The target is a bacterial UPF0033 domain-containing protein.

Target sequence: MNSTPVIPEADQSLDVCGLHCPMPLLKAKLALNAMRAGAVLHVCATDAGSWDDFAAYITLSPHQMLHREARTEQFHYWIRKGA

Starting minibinder: GNNKEEEITLEDYLTVATTLIALAIKAYKNGDIEEVEKYIRRIVTVLAEFIKNILKKLLKKNQ

Predicted structure:
Amino acid sequence: MNSTPVIPEADQSLDVCGLHCPMPLLKAKLALNAMRAGAVLHVCATDAGSWDDFAAYITLSPHQMLHREARTEQFHYWIRKGA
Amino acid sequence: GNNKEEEITLEDYLTVATTLIALAIKAYKNGDIEEVEKYIRRIVTVLAEFIKNILKKLLKKNQ
Repeated sequence: MNSTPVIPEADQSLDVCGLHCPMPLLKAKLALNAMRAGAVLHVCATDAGSWDDFAAYITLSPHQMLHREARTEQFHYWIRKGA
Repeated sequence: GNNKEEEITLEDYLTVATTLIALAIKAYKNGDIEEVEKYIRRIVTVLAEFIKNILKKLLKKNQ
């Protein structure tokens, strides 16, 4: 009854709703480039392809996917900047 | 200091392209040809954006 996921606090937010590949990944990488290590980026996207795109990007990067959610028409990602 | 956080670099385009290539390879190994085609199209889009960016920089002499 208490399995509420802990959503991390974000230090920066990025809205890429309405954008299609490659723009969500490009904008997310640009935002992460500007952030300090350990800071958390929250990304909101509407492109369903972003789900696998972000997972693959983070797996290939020093960053960490802290949490992600699929809602009815939106996808949300919390990414911690790696070294 | 402020690095080029407001401008997309070659490294950014290559990183995104590499991600899409990895996804295309995974789709190919799964036999999902439609998924492979999807990722190839996305790779082409990334490369087109990169070329546009290079051309803007080469032509940006009076701005």

All structures and effects on binding described here are computed predictions, not measurements.

## Round 1

Problem: The binder's first helix rests Val16 on target Leu25 and Leu26, and Leu20 on target Cys21. What does Val16Ala+Leu20Arg do?

Solution: Predicted affinity decreases sharply, and the starting design remains the baseline. No reliable binding pose emerges. Shrinking one hydrophobic side chain and charging another probably suits this nonpolar patch poorly.

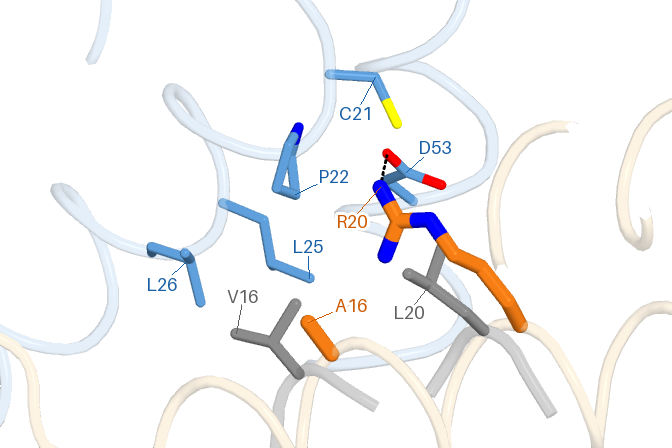
Val16Ala+Leu20Arg near target Cys21, Leu25 and Leu26, with old side chains gray, new ones orange and target residues blue. Throughout, dashed lines are the polar contacts of just the one model drawn; a bond that most other predictions lack is treated as absent in the text.

## Round 2

Problem: What if Leu20Tyr alone replaces the leucine touching target Cys21?

Solution: The mutation is predicted to be advantageous and enters the baseline. Tyr20 lies against target Pro22, Leu25 and Asp53, hydrogen bonding to the aspartate. A ring tipped with a hydroxyl seems to suit this boundary between nonpolar and charged surface.

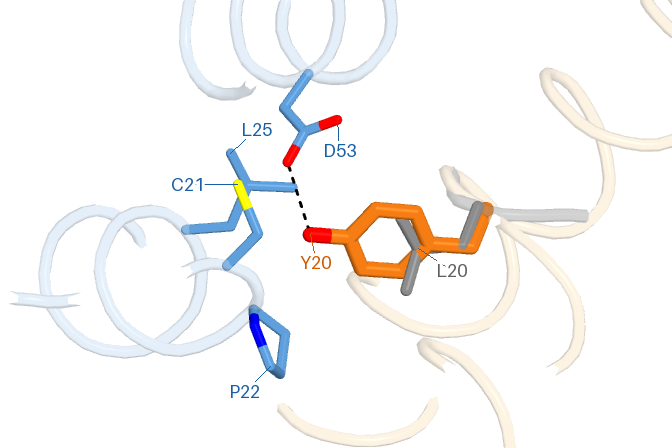
Leu20Tyr beside target Cys21, Pro22, Leu25 and Asp53.

## Round 3

Problem: Binder Asp12 forms a salt bridge with target Lys29 and a hydrogen bond with target Asn33, while binder Leu23 touches target Ala56. How does Asp12Leu+Leu23Ile fare?

Solution: The pair is predicted to be very damaging and is dropped. Leu12 meets target Leu26, Lys29 and Leu30 but loses the polar bonds, and Ile23 still reaches target Ala56. Either the lost bonds or the altered branching could be responsible.

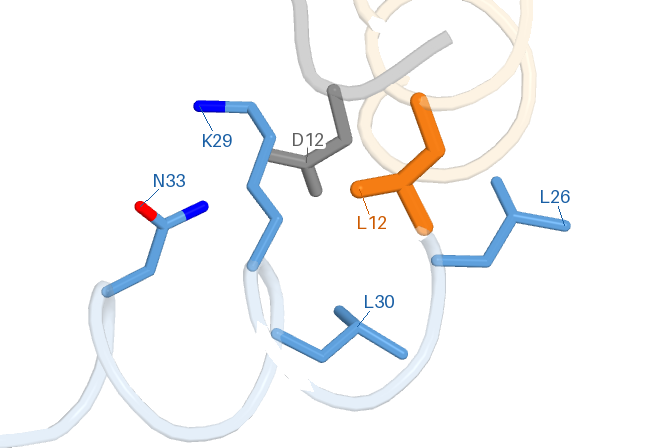
Asp12Leu among target Leu26, Lys29, Leu30 and Asn33.

## Round 4

Problem: Ile8, in the binder's opening loop, grazes target Leu26 and Leu30, and Glu11, in its first helix, has no lasting partner. What follows from Ile8Tyr+Glu11Asp?

Solution: Predicted affinity increases, and both mutations are kept. Tyr8 spreads over target Leu26, Lys27 and Leu30, while Asp11 forms a salt bridge with target Lys29. Broader packing, the added charge pair or both may contribute.

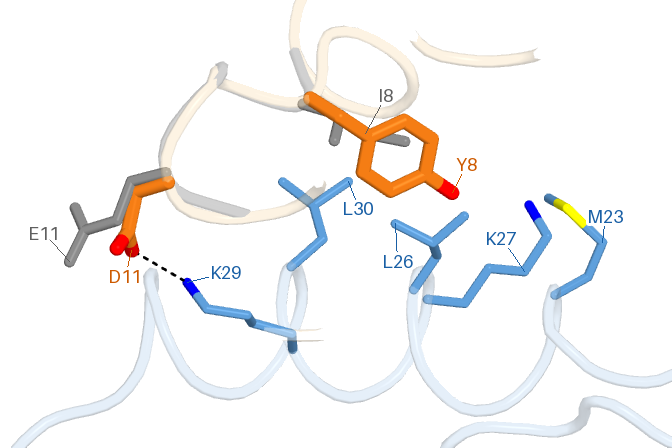
Ile8Tyr+Glu11Asp with target Leu26, Lys27, Lys29 and Leu30.

## Round 5

Problem: Binder Thr15 leans on target Lys29 and Tyr57. Arg42, in the binder's second helix, touches target Cys21 and pairs with target Asp53. What does Thr15Glu+Arg42Ser change?

Solution: Predicted affinity decreases, so the baseline stands. Glu15 gains a salt bridge to target Lys29 as binder Asp11 loses its own, and Ser42 hardly reaches the target. Exchanging one bridge for another probably cannot repay the contacts given up.

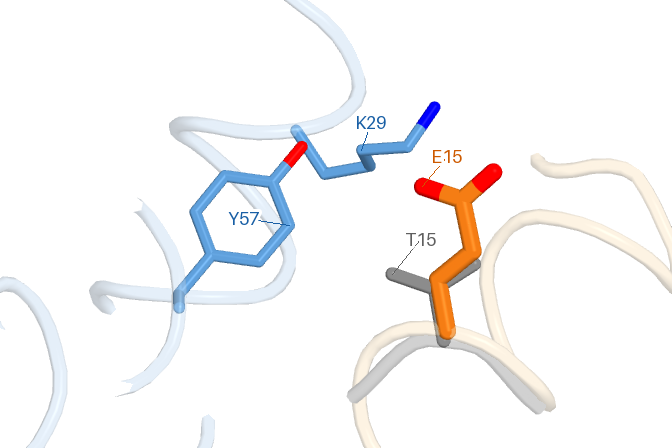
Thr15Glu next to target Lys29 and Tyr57.

## Round 6

Problem: Binder Asp11 pairs with target Lys29, while binder Tyr20 and Arg42 bond to target Asp53 and cover nearby nonpolar residues. What happens with Asp11Trp+Tyr20Lys+Arg42Ile?

Solution: The combination is predicted to be severely damaging and is discarded. The binder cannot be placed with confidence, plausibly because several polar anchors disappear together.

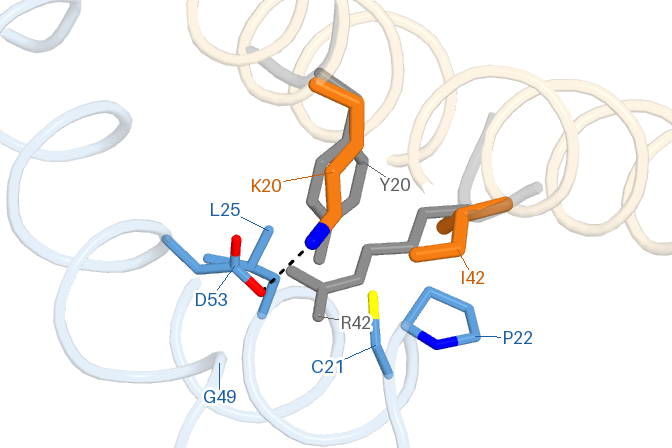
Tyr20Lys+Arg42Ile around target Cys21, Pro22, Leu25 and Asp53.

## Round 7

Problem: Binder Thr19 sits against target Ala56 and Tyr57, and binder Arg42 against target Cys21 and Asp53. What is the effect of Thr19Lys+Arg42Thr?

Solution: Predicted affinity decreases steeply, and neither mutation stays. No convincing complex is modelled. Lysine may be too long for the threonine's site, and Thr42 cannot supply a salt bridge.

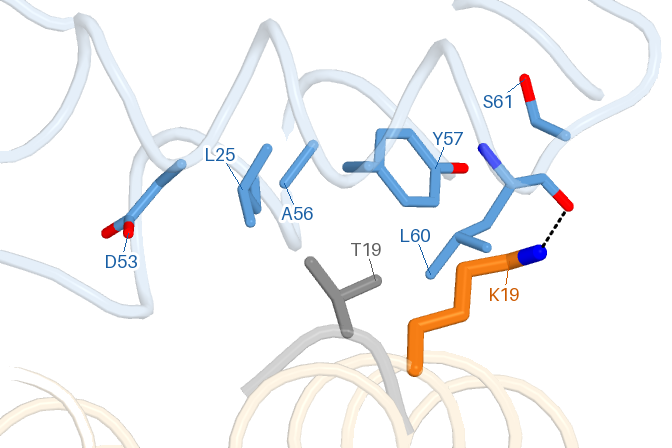
Thr19Lys facing target Leu25, Ala56, Tyr57 and Leu60.

## Round 8

Problem: The binder's loop residue Glu7 brushes target Leu30, and its Leu23 contacts target Ala56. How does Glu7Asn+Leu23Lys compare with the baseline?

Solution: It is predicted to be highly damaging and is set aside. The pose becomes uncertain. A charge placed against nonpolar target Ala56 is a plausible cause, though the mutations are not tested separately.

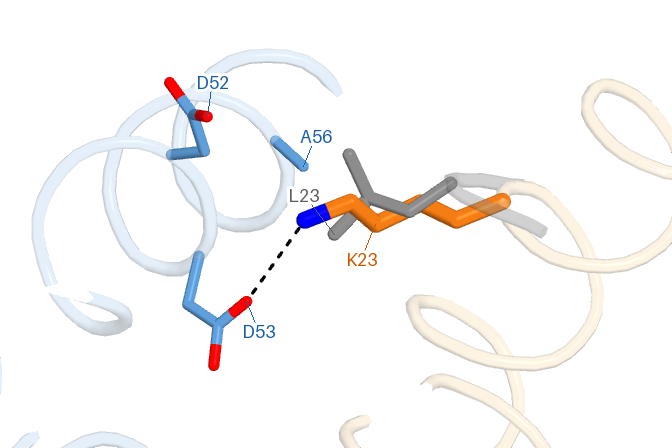
Leu23Lys near target Asp52, Asp53 and Ala56.

## Round 9

Problem: Binder Ala22 just reaches target Leu60, and binder Val46 rests on target Pro22. What comes of enlarging both with Ala22Val+Val46Met?

Solution: The pair is predicted to be tolerated, with no clear gain, and is not adopted. Val22 settles against target Leu60, and Met46 spans target Pro22 and Leu26. The contacts do not explain why this extra packing brings no benefit.

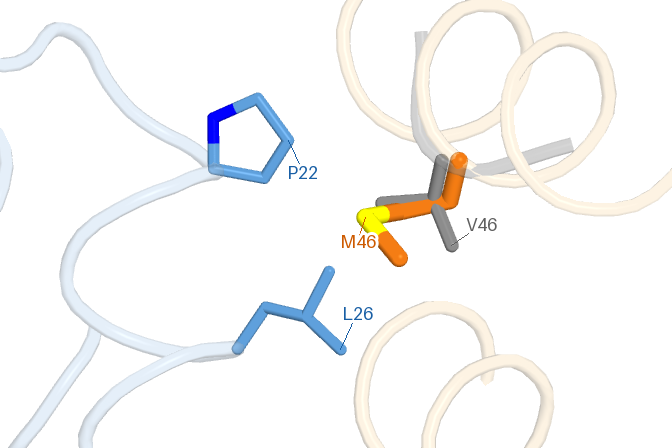
Val46Met beside target Pro22 and Leu26.

## Round 10

Problem: Binder Tyr8 covers target Leu26, Lys27 and Leu30, while Tyr39, in the binder's second helix, skims target Asp52 and Asp53. What does Tyr8Trp+Tyr39Ala do?

Solution: Predicted affinity decreases, so both tyrosines remain. Trp8 keeps the old contacts, adds target Met23 and hydrogen bonds to the backbone of target Leu26. Those gains leave the result unexplained, though binder Tyr39 may matter more than its light contact suggests.

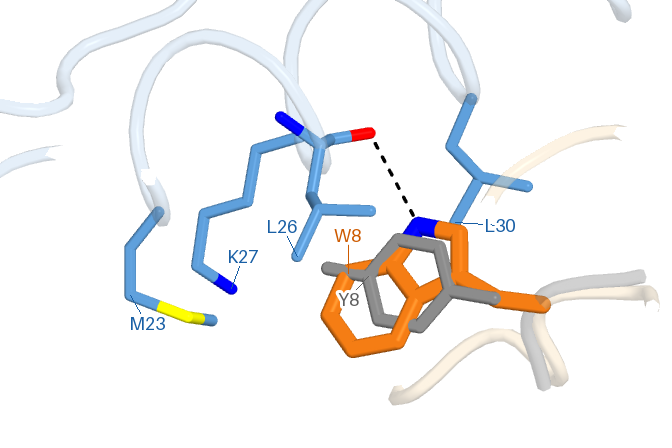
Tyr8Trp among target Met23, Leu26, Lys27 and Leu30.

## Round 11

Problem: Binder Glu6 lightly touches target Leu30, and binder Thr19 meets target Ala56 and Tyr57. How does Glu6Phe+Thr19His turn out?

Solution: It is predicted to be strongly damaging and is rejected. Phe6 finds target Ala34 and His19 keeps the threonine's partners, but other contacts shift: binder Tyr8, Asp11 and Thr15 lose their links to target Leu26, Lys29 and Tyr57, respectively. The bulkier histidine may be displacing the helix.

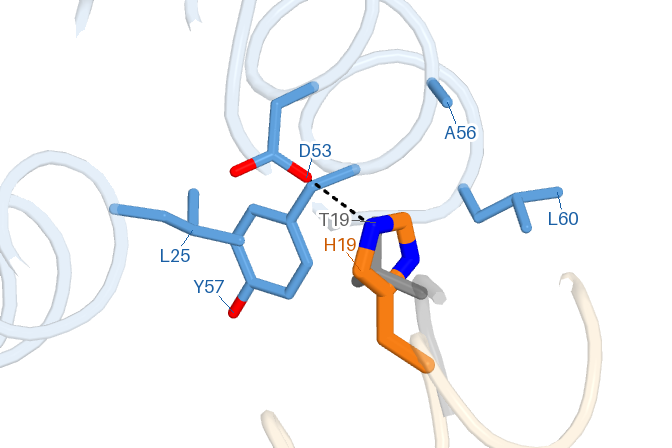
Thr19His with target Leu25, Ala56 and Tyr57.

## Round 12

Problem: Binder Leu23 lies against target Ala56. What does Leu23Ile do by itself?

Solution: Predicted affinity decreases greatly, and leucine stays. Ile23 still touches target Ala56, but target Asp53 now hydrogen bonds to binder Tyr39 in place of Tyr20, and binder Asp12 loses its bond to target Asn33. Branching nearer the backbone may change how the helix sits, which could also account for round 3.

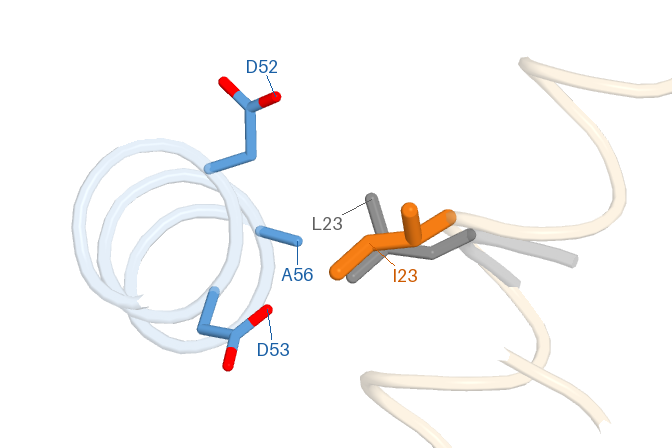
Leu23Ile next to target Asp52, Asp53 and Ala56.

## Round 13

Problem: In the binder, Glu5 has no stable partner, Thr15 contacts target Lys29 and Tyr57, and Val46 contacts target Pro22. What results from Glu5Leu+Thr15Asn+Val46Gln?

Solution: The set is predicted to be very damaging and is not kept. Leu5 grazes target Leu30 and Gln46 stays on target Pro22, but Asn15 loses target Tyr57. As in round 5, binder Asp11 loses its salt bridge, suggesting that Thr15 helps organize this region.

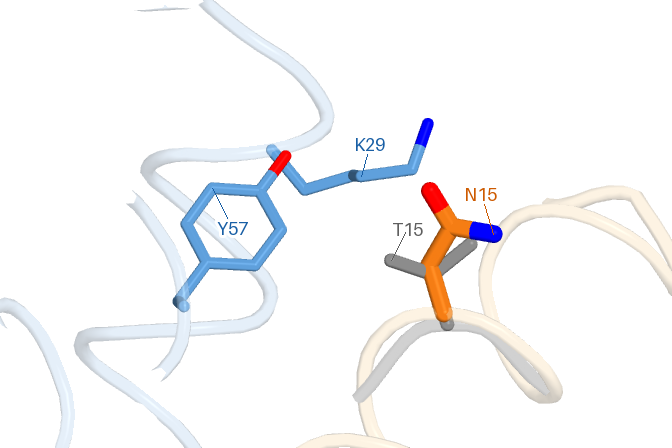
Thr15Asn beside target Lys29 and Tyr57.

## Round 14

Problem: Binder Tyr13 rests on target Leu26, and binder Thr45 on target Pro22. What happens with Tyr13Phe+Thr45Leu?

Solution: Predicted affinity increases, giving a new baseline. Both positions keep their partners, so the contacts offer no direct explanation. Each mutation removes a hydroxyl, which may make burial against nonpolar surface less costly.

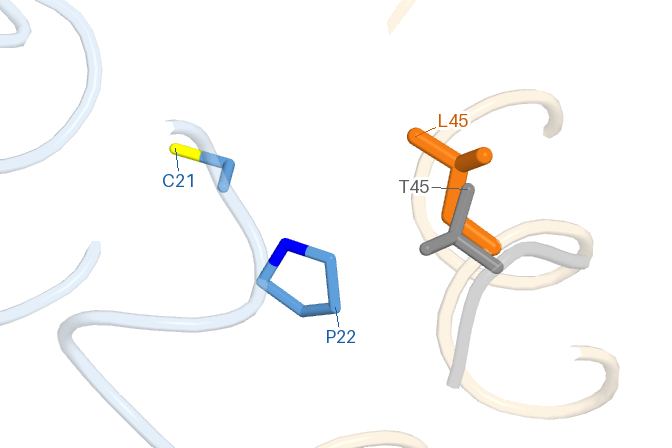
Thr45Leu near target Cys21 and Pro22.

## Round 15

Problem: Along the binder's first helix, Asp11 pairs with target Lys29, Thr15 touches target Lys29 and Tyr57, and Thr19 touches target Leu25, Ala56 and Tyr57. How does Asp11Tyr+Thr15Arg+Thr19Asn fare?

Solution: It is predicted to be damaging, and the baseline holds. New hydrogen bonds reach the target backbone, from Arg15 to target Leu60 and from Asn19 to target Asp53 and Tyr57, while Tyr11 merely leans on target Lys29. These bonds may not offset losing a salt bridge and burying polar groups.

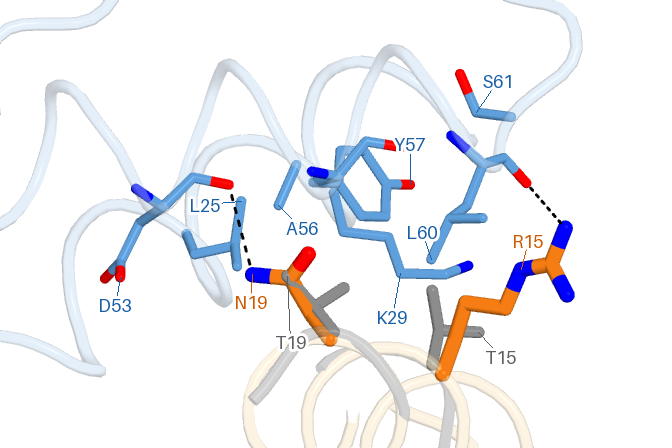
Thr15Arg+Thr19Asn with target Lys29, Asp53, Tyr57 and Leu60.

## Round 16

Problem: Leu14 and Ala17, in the binder's first helix, make no consistent target contact. Does Leu14Ile+Ala17Gly matter?

Solution: Predicted affinity is essentially unchanged, and the pair is not carried forward. Neither new residue engages the target, which probably explains the tolerance, even though glycine generally weakens helices.

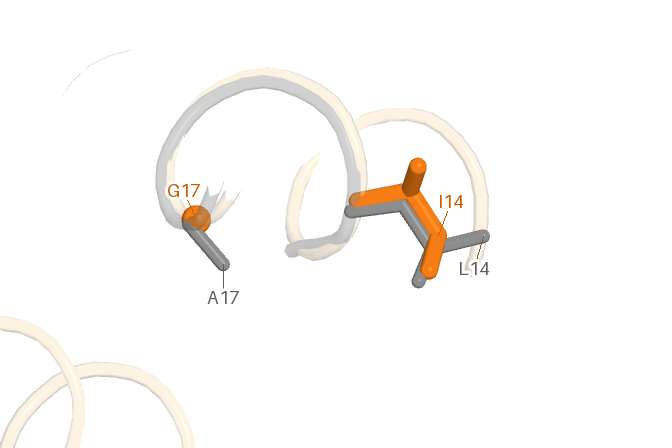
Leu14Ile+Ala17Gly, with no target residue near enough to draw.

## Round 17

Problem: In the binder, Glu7 skims target Leu30, Asp11 pairs with target Lys29, and Phe13 lies on target Leu26. What does Glu7Met+Asp11Ala+Phe13Val bring?

Solution: Predicted affinity decreases, and the mutations are dropped. Met7 remains peripheral, while Ala11 and Val13 lose touch with the target. The missing salt bridge and aromatic packing are both likely costs.

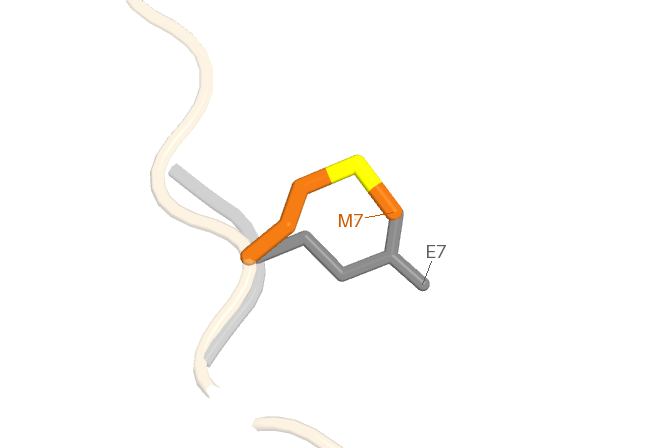
Glu7Met, with no target residue within drawing range.

## Round 18

Problem: Lys4, in the binder's opening loop, has no regular partner on the target. What does Lys4Pro do?

Solution: It is predicted to be tolerated but about neutral, so the baseline is retained. Pro4 also stays off the interface, where its rigidity presumably matters little.

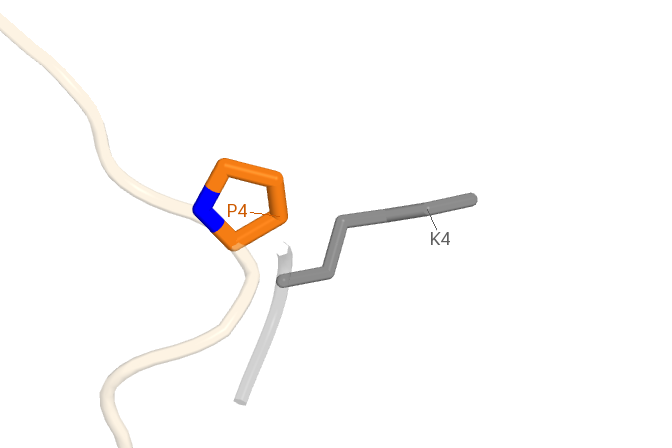
Lys4Pro, with the target too distant to show.

## Round 19

Problem: Binder Thr19 meets target Leu25, Ala56 and Tyr57, binder Arg42 engages target Cys21 and Asp53, and binder Val46 touches target Pro22. What follows from Thr19Val+Arg42Lys+Val46Thr?

Solution: The combination is predicted to be advantageous and is adopted. Each position keeps its partners, with Lys42 preserving the salt bridge. Nearby, binder Leu45 moves from target Pro22 to Cys21, and binder Glu49 reaches target Pro22. Valine offers threonine's shape without the hydroxyl and may suit its nonpolar site better, but no single mutation can be credited.

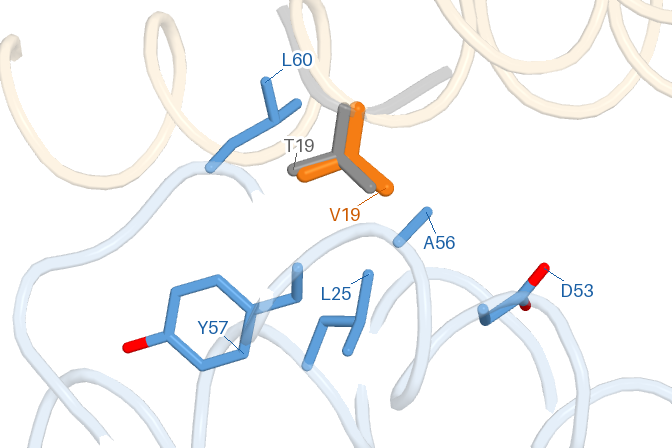
Thr19Val facing target Leu25, Ala56 and Tyr57.

## The resulting design

The best design carries Ile8Tyr+Glu11Asp+Tyr13Phe+Thr19Val+Leu20Tyr+Arg42Lys+Thr45Leu+Val46Thr. Its interface is confidently modelled, and its predicted affinity is far above that of the start.

Final sequence: GNNKEEEYTLDDFLTVATVYIALAIKAYKNGDIEEVEKYIRKIVLTLAEFIKNILKKLLKKNQ

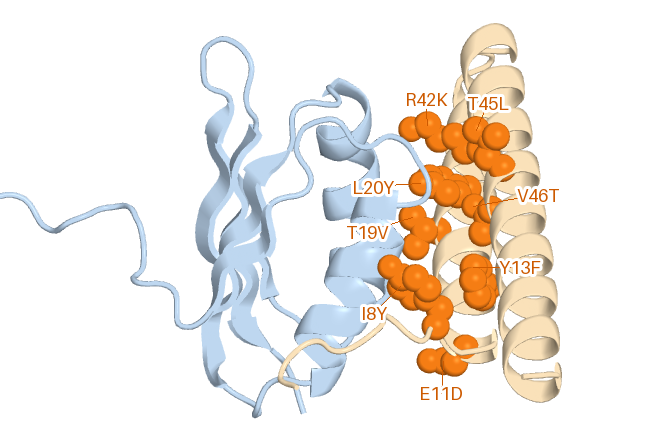
The final complex, with the target pale blue, the binder pale orange and mutated side chains as orange spheres.

## What does this target want from a binder?

The predictions favor a closely fitted hydrophobic face on the binder's first helix: Phe13 and Val16 over the target's Leu25 and Leu26 patch, a compact Val19 against target Leu25, Ala56 and Tyr57, and Leu23 on target Ala56. Binder Tyr8 extends this face from the loop, while binder Leu45 and Thr46 cover target Cys21 and Pro22.

They also favor partners for the target's charges. Target Lys29 takes the binder's acidic Asp11 and Asp12, with Thr15 alongside. Target Asp53 takes a hydrogen bond from binder Tyr20 and a positive side chain at binder position 42.

The clearest thing to avoid is isoleucine at binder position 23. Combined mutations also argue, less directly, against shrinking binder positions 13 or 16, placing larger polar residues at 15 or 19, putting a positive charge at 20 or 23, and removing the charges at 11, 12 or 42. Extra contacts alone do not reliably raise predicted affinity.